User: What surface of the Comamonadaceae acyl carrier protein does this antibody Fv cover?

Target: MTDDPLIPWLRSELARLLDVPTDRIAADTQILELGLDSLAAVRLCGTISEKVGFDVDPMLVFDFPTIDEMVTHLRGLASATEPNA

Starting design: VH: DVQLQESGPSLVKPSQTLSLTCSVTGDSISGDIWSWIRKFPGNRLEYMGYVFDDEVKYYNPSLKSRISITRDTSKNQYYLDLNSVTTEDTATYYCANEKKAYWGQGTLVTVSA VL: DIVLTQSPATLSVTPGNSVSLSCRASQSISNKLHWYQQKSHESPRLLIKAASTRESGIPSRFSGSGSGTDFTLSINSVETEDFGMYFCQQVYGSPRTFGGGTKLEIK

Co-folded model of the target and the binder:
């Protein structure tokens, strides 16, 4: 999933929320260790819901604390919600 | 020292609304996620939902037409309302903050005619 | 919903012996599985988060392992205070779901 366009988008969103350079945020960085508080995590989940086009549980960041984990999970949810091709 | 305490009626009649309060001491409920979880007779646990604020909430789809979770930050309390209860809603109800691993002691609510 | 199947339903053990409790998920949930203990008349107590990370204050005789669909809680040298119910919880999918529990009782 290193080629998924959601990865660089999430890096940019998290860098903005955390007020850090994007190079501080790798796809396997534990983002809660960088100081993301609950309000910011919930706001991020709202922004993610808009980006992916379906409702995302605001607990996402707490349960999937790296970009890799979030993207893999979000893509799994998108596949499950589509009509079977 | 954070404590969560459920309160409300222990007996509710079918078709009525079950209303519970979680009182939180030792921490502010603002800016965090607060959940309701219930345990049925026979030890089956069900996640009911949570509240963050007036706009950000989650309800288990199995309950979404009947459940409401709200909060009052001035009282440092959050609430469960479950409409149109049946005997199958008899359970011990817990309030919880899962991220911080805080749980209330639980309150048994029996739904009976 | 993601179904968690715990086995055995009841496990009888003499204090001092070791046990393993199983939780199997109906689909892969990565490592997004928590273990709780609940003794009679108490609230659930978080033991293990994310399959293998012991919560602060939990004795080292508790350990968790597994990923994907098969998960194990191990208790080395069971103590008398360990008897009670054990539940697994998945936090991969919505709704969050729990297993049916394993009762750990004295033999």
């Amino acid at each position: 999933m290193t080629d998924d366009p959601l990865i660089p988008w999430l890096r940019s969103e998290l860098a903005r929320l955390l007020d850090v350079p994007t190079d501080r945020i790798a796809a396997d960085t534990q983002i809660l260790e960088l100081g993301l508080d609950s309000l910011a995590a919930v706001r991020l989940c709202g922004t993610i819901s808009e980006k992916v086009g379906f409702d995302v549980d605001p607990m996402l960041v707490f349960d999937f604390p790296t970009i890799d984990e979030m993207v893999t999970h979000l893509r799994g949810l998108a596949s499950a919600t589509e009509p079977n091709a | 020292d954070v404590q969560l305490q459920e309160s409300g009626p222990s007996l509710v009649k079918p078709s009525q609304t079950l209303s519970l309060t979680c009182s939180v001491t030792g921490d502010s409920i603002s800016g965090d996620i607060w959940s309701w979880i219930r345990k049925f007779p026979g030890n089956r646990l069900e996640y009911m939902g949570y509240v963050f604020d007036d706009e950000v909430k989650y309800y288990n789809p199995s309950l979404k037409s009947r459940i409401s979770i709200t909060r009052d930050t001035s009282k440092n309390q959050y609430y469960l309302d479950l409409n149109s209860v049946t005997t199958e809603d008899t359970a011990t109800y817990y309030c919880a903050n899962e991220k911080k691993a805080y749980w209330g002691q639980g309150t048994l609510v029996t739904v009976s005619a | 919903d993601i179904v968690l199947t715990q086995s055995p339903a009841t496990l009888s053990v003499t204090p001092g012996n070791s046990v393993s409790l199983s939780c199997r998920a109906s689909q892969s949930i990565s490592n997004k599985l928590h273990w709780y203990q609940q003794k009679s008349h108490e609230s659930p107590r978080l033991l293990i988060k994310a399959a293998s990370t012991r919560e602060s204050g939990i004795p080292s005789r508790f350990s968790g392992s597994g990923s994907g669909t098969d998960f194990t809680l191990s208790i080395n040298s069971v103590e008398t205070e360990d008897f009670g119910m054990y539940f697994c919880q998945q936090v991969y999918g919505s709704p969050r779901t729990f297993g049916g529990g394993t009762k750990l009782e004295i033999k």

Advisor: It covers a hydrophobic patch formed by helical residues L39, V42 and F62 and loop residues P58, M59 and F64, together with polar S38 and H73 and acidic D57, D63 and E69. Binder residues carry HC for heavy chain or LC for light chain, and unprefixed residues are the target's. Numbering is sequential along each chain. All structures and effects on binding are computed, not measured, and reflect how a structure predictor judges the interface.

User: What does HC V56S do?

Advisor: HC V56, in CDR-H2, rests against V42 and P58. The mutant ranks worse than the starting design, which remains the incumbent, the best so far. No reliable pose emerges for serine, so it is only an inference that this background needs the valine's nonpolar contact.

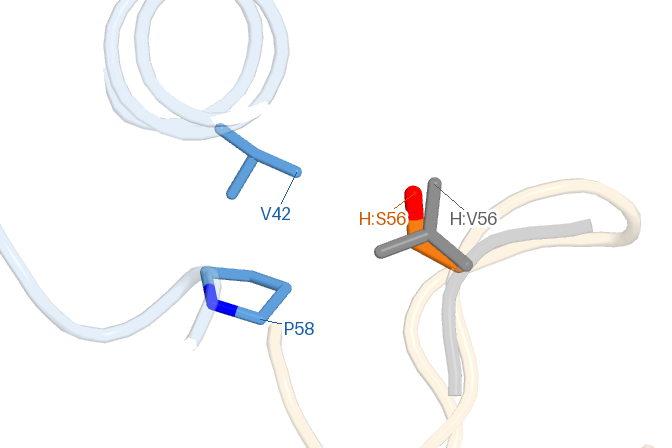
HC V56S near V42 and P58, with the old side chain gray, the new one orange and target residues blue. Dashes in these pictures mark polar contacts in a single prediction; the text counts only contacts that most of the models share.

User: How about LC V91Y?

Advisor: This CDR-L3 valine touches D63. Computed binding goes up, and the mutant becomes the incumbent. Tyrosine also lies against D63, perhaps covering it more fully. Elsewhere, HC Y50 gains a hydrogen bond to the M59 backbone and HC F52 meets S38, while HC K99 loses its bond to S38 and LC K32 stops packing against D63. The benefit may partly reflect this wider resettling.

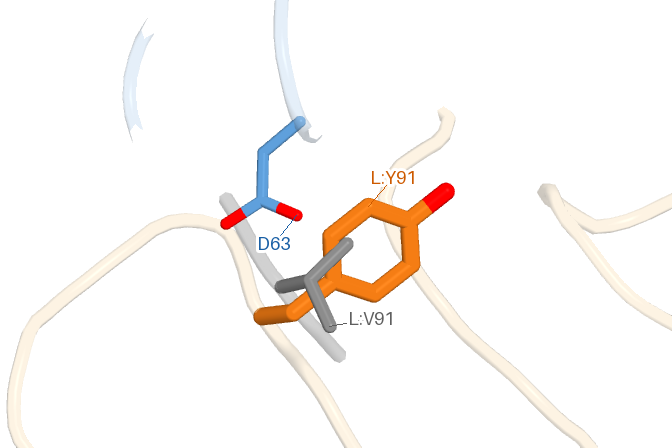
LC V91Y beside the target's D63.

User: What happens with HC I33S?

Advisor: In the incumbent, this CDR-H1 isoleucine contacts M59. The edit is predicted to impair binding. Serine still reaches M59, and HC F52 now does too, but LC S94 loses its hydrogen bond to D57. A small polar side chain probably covers this hydrophobic spot poorly.

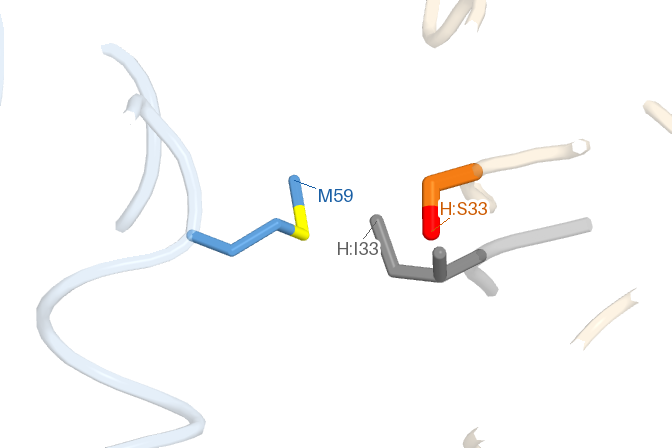
HC I33S beside the target's M59.

User: And LC Y92I?

Advisor: LC Y92, in CDR-L3, lies against F64 and H73. This mutant ranks far worse. Its placement is too uncertain to describe new contacts, but a branched aliphatic group may be a poor substitute for a flat ring next to these aromatic residues.

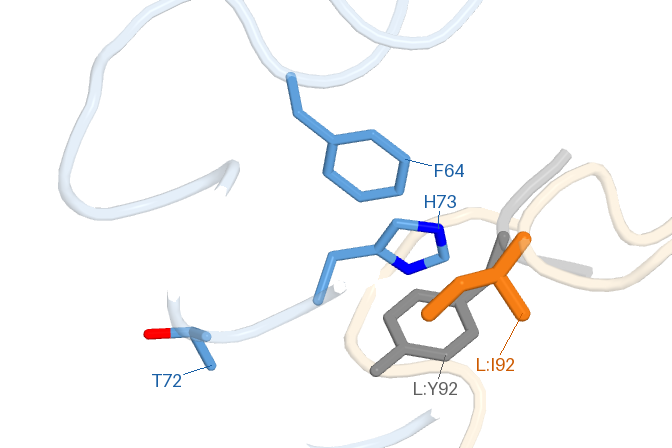
LC Y92I with target residues F64, T72 and H73.

User: What if the edit is LC S94R?

Advisor: The serine, also in CDR-L3, hydrogen-bonds to D57. Computed binding is about the same, so the incumbent stays. Arginine leans on D57 and forms a salt bridge with it. HC K99 regains its bond to S38, while HC Y50 loses its bond to the M59 backbone. These changes may roughly cancel.

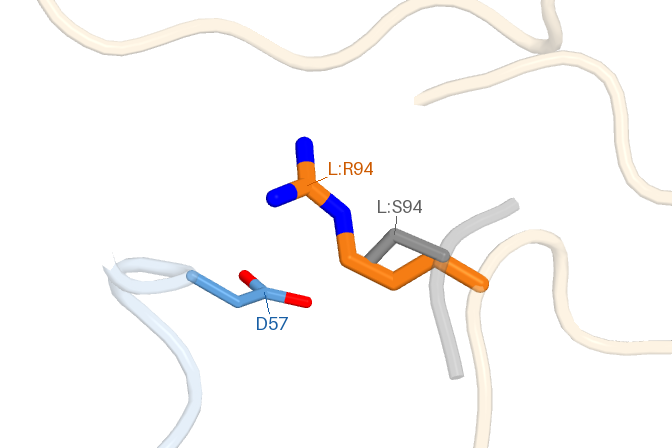
LC S94R beside the target's D57.

User: How does HC Y50F fare?

Advisor: This CDR-H2 tyrosine sits against M59 and hydrogen-bonds to D57 and the M59 backbone. Computed binding goes down. There is no dependable pose for the mutant, but phenylalanine lacks only the hydroxyl, which suggests that the hydrogen bonding matters.

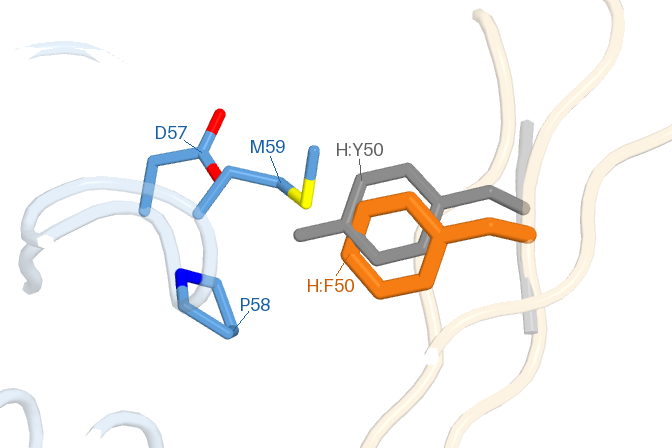
HC Y50F with target residues D57, P58 and M59.

User: What about HC Y58L?

Advisor: HC Y58, in CDR-H2, only grazes D57. The ranking hardly moves, and tyrosine stays. Leucine is just as peripheral, which may explain the tolerance, although the bond from LC S94 to D57 disappears.

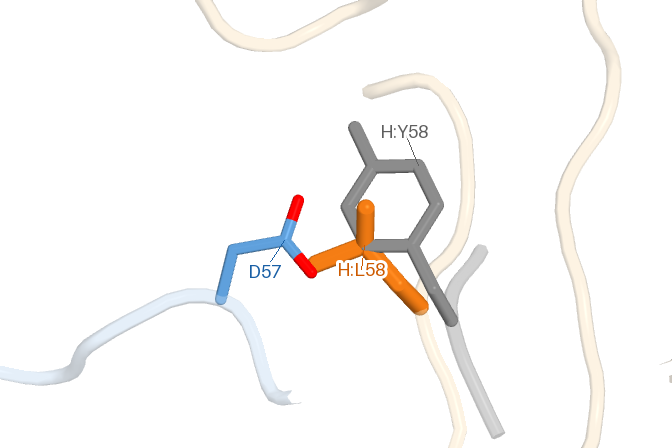
HC Y58L near the target's D57.

User: What does HC I33F do?

Advisor: It replaces the CDR-H1 isoleucine that contacts M59. The mutant ranks far better and takes over as the incumbent. Phenylalanine keeps M59 and also reaches V42, P58 and F62, though HC Y50 loses its bond to the M59 backbone. The broad ring likely fills a hydrophobic hollow between helices and loop that isoleucine only partly covers.

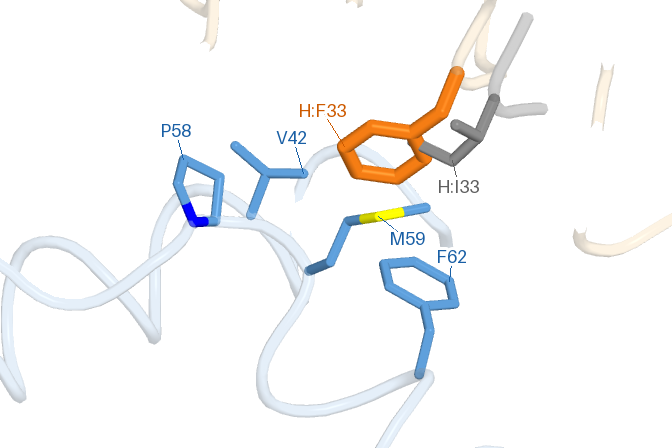
HC I33F among target residues V42, P58, M59 and F62.

User: How does HC V56S behave with HC F33 present?

Advisor: The valine still touches V42 and P58. This time computed binding is essentially unchanged, and the edit is not kept. Serine holds on to P58 and hydrogen-bonds to R43, while HC Y50 picks up P58 and the bond to the M59 backbone. With HC F33 also covering V42, the valine may be more dispensable.

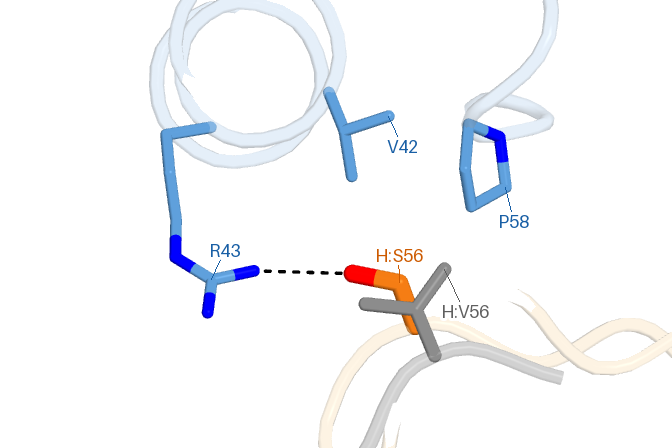
HC V56S with target residues V42, R43 and P58.

User: And HC F33M?

Advisor: The ring being replaced spans V42, P58, M59 and F62. Methionine ranks worse. It keeps all but V42, and HC Y50 gains contact with P58 and a bond to the M59 backbone. A slim, flexible chain probably fills the space less well than a rigid ring.

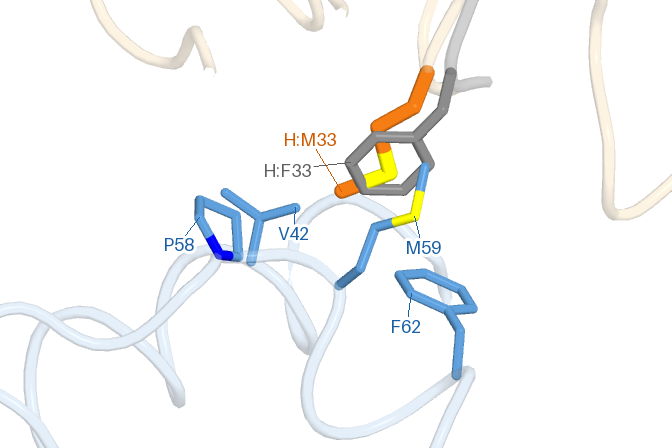
HC F33M among target residues V42, P58, M59 and F62.

User: What about HC F33L?

Advisor: Again the starting point is phenylalanine against V42, P58, M59 and F62. Computed binding goes down, so HC F33 stays. Leucine reaches only M59 and F62, suggesting that this position needs size and shape as well as hydrophobicity.

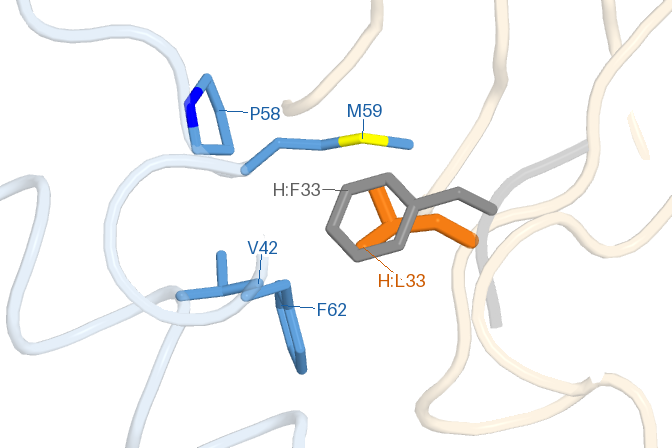
HC F33L among target residues V42, P58, M59 and F62.

User: What happens with HC K99L?

Advisor: In the incumbent, this CDR-H3 lysine lies along M59 and F62, hydrogen-bonds to the F62 backbone and forms a salt bridge with D63. The edit is predicted to improve binding and joins the incumbent. Leucine retains the packing against M59 and F62 but gives up the polar links. Holding a charge beside hydrophobic residues may cost more in lost hydration than those links repay, and D63 still pairs with LC R96.

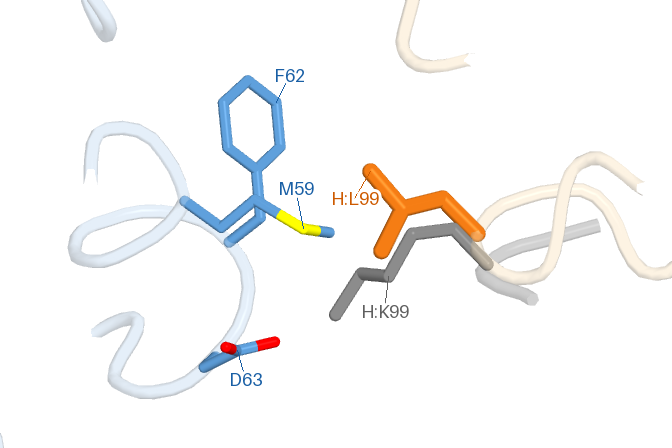
HC K99L with target residues M59, F62 and D63.

User: And HC V56S on this incumbent?

Advisor: HC V56 again contacts V42 and P58. The mutant ranks about level, and valine is retained. Serine touches only P58, and LC R96 loses contact with M59. As before, coverage of V42 by HC F33 may cushion the change.

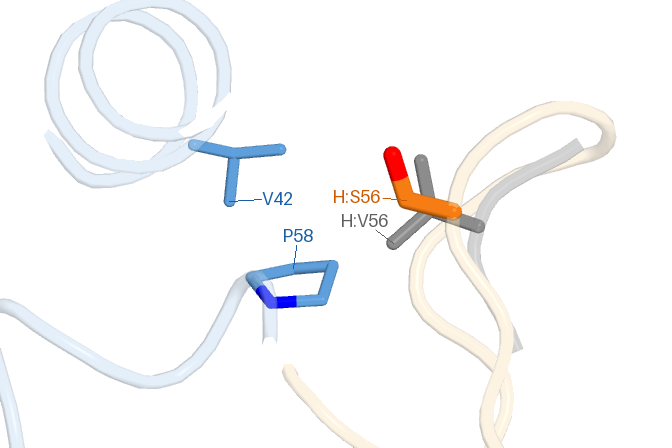
HC V56S near target residues V42 and P58.

User: How does HC G31N fare?

Advisor: This CDR-H1 glycine hydrogen-bonds to S38 through its backbone. Computed binding holds roughly steady, leaving the incumbent in place. Asparagine merely brushes S38 and L39, so the backbone bond may contribute little.

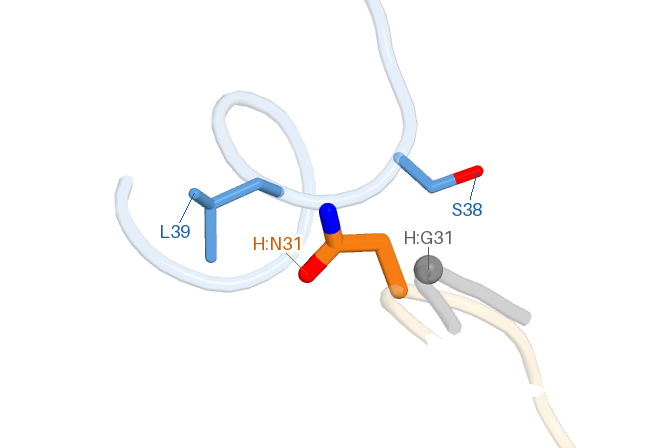
HC G31N near target residues S38 and L39.

User: What does LC K32I do?

Advisor: LC K32, in CDR-L1, forms a salt bridge with E69, hydrogen-bonds to the D63 backbone and rests on F64. Computed binding goes down sharply. Isoleucine keeps only F64. LC Y92 also loses F64 and gains L77, and LC S94 loses its bond to D57. The lysine's charged tip probably helps position the light chain on this acidic stretch, which a hydrocarbon cannot do.

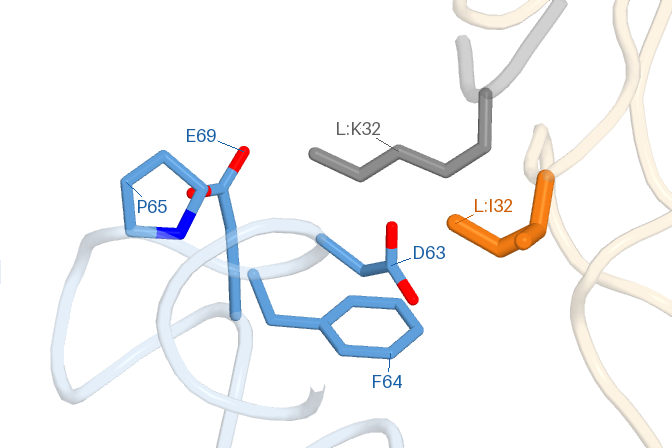
LC K32I with target residues D63, F64, P65 and E69.

User: What about HC F52W?

Advisor: This CDR-H2 phenylalanine covers S38, L39 and V42. The mutant ranks worse. Tryptophan touches the same residues, so the contacts do not explain the result, though its larger ring may fit the helix less comfortably.

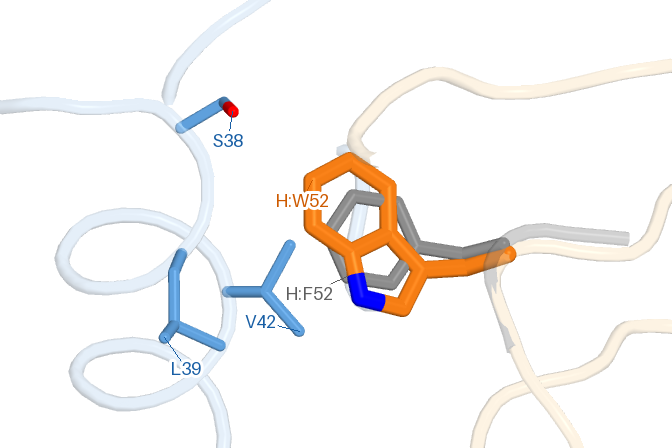
HC F52W with target residues S38, L39 and V42.

User: And HC G31S?

Advisor: The glycine's contact is its backbone bond to S38. Little change in binding is predicted, and glycine stays. Serine only skims S38, and as with asparagine, this suggests a tolerant position at the rim.

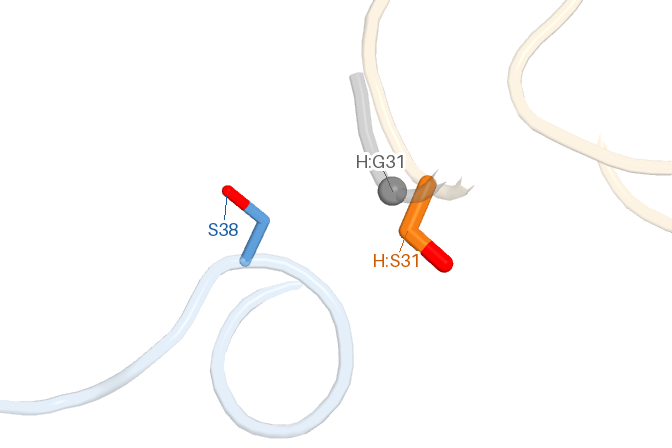
HC G31S near the target's S38.

User: What happens with HC F52Q?

Advisor: It removes the ring lying across S38, L39 and V42. The edit is predicted to impair binding severely and is dropped. Glutamine scarcely reaches those residues, probably leaving the helix's nonpolar face poorly covered.

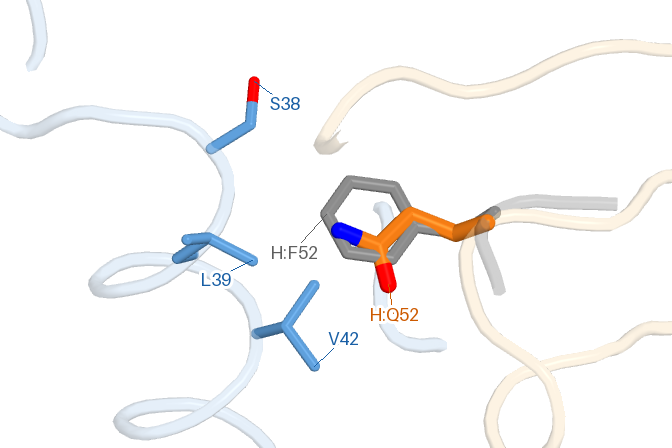
HC F52Q with target residues S38, L39 and V42.

User: Which design ranks best overall?

Advisor: The incumbent carrying LC V91Y + HC I33F + HC K99L. It ranks far better than the start, and its interface is predicted with confidence.

Final design: VH: DVQLQESGPSLVKPSQTLSLTCSVTGDSISGDFWSWIRKFPGNRLEYMGYVFDDEVKYYNPSLKSRISITRDTSKNQYYLDLNSVTTEDTATYYCANELKAYWGQGTLVTVSA VL: DIVLTQSPATLSVTPGNSVSLSCRASQSISNKLHWYQQKSHESPRLLIKAASTRESGIPSRFSGSGSGTDFTLSINSVETEDFGMYFCQQYYGSPRTFGGGTKLEIK

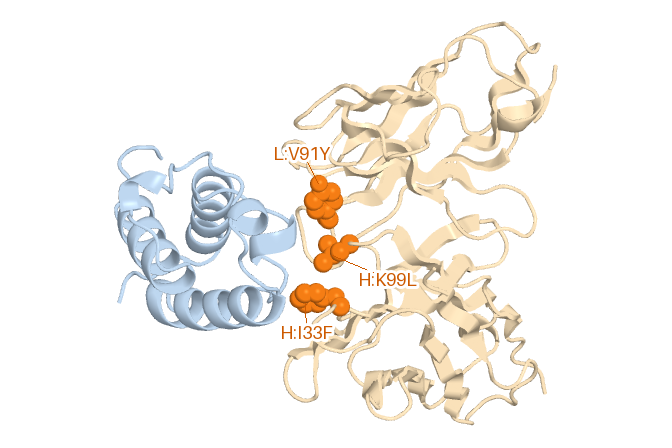
The whole final complex, with the target pale blue, the binder pale orange and side chains that differ from the start as orange spheres.

User: What does this target want from a binder?

Advisor: The predictions favor well-fitted nonpolar side chains over the hydrophobic patch. Phenylalanine at HC 33 spans V42, P58, M59 and F62, leucine at HC 99 sits against M59 and F62, and phenylalanine at HC 52 covers the helix around L39. On the light chain, they favor tyrosine at LC 91 against D63 and at LC 92 against F64 and H73.

They also favor particular polar partners: the hydroxyl of HC Y50 for D57, and LC K32 for E69 and the D63 backbone. LC R96 pairs with D63, but no edit tests it. A salt bridge is not automatically a predicted gain, since adding one at LC 94 changes little and leucine outranks the bridging lysine at HC 99.

HC 31, HC 58 and LC 94 tolerate the edits tried, as does HC 56 in the designs containing HC F33. The predictions argue against smaller or more flexible residues at HC 33, a bulkier or polar one at HC 52, and removing the hydroxyl at HC 50, the ring at LC 92 or the charge at LC 32.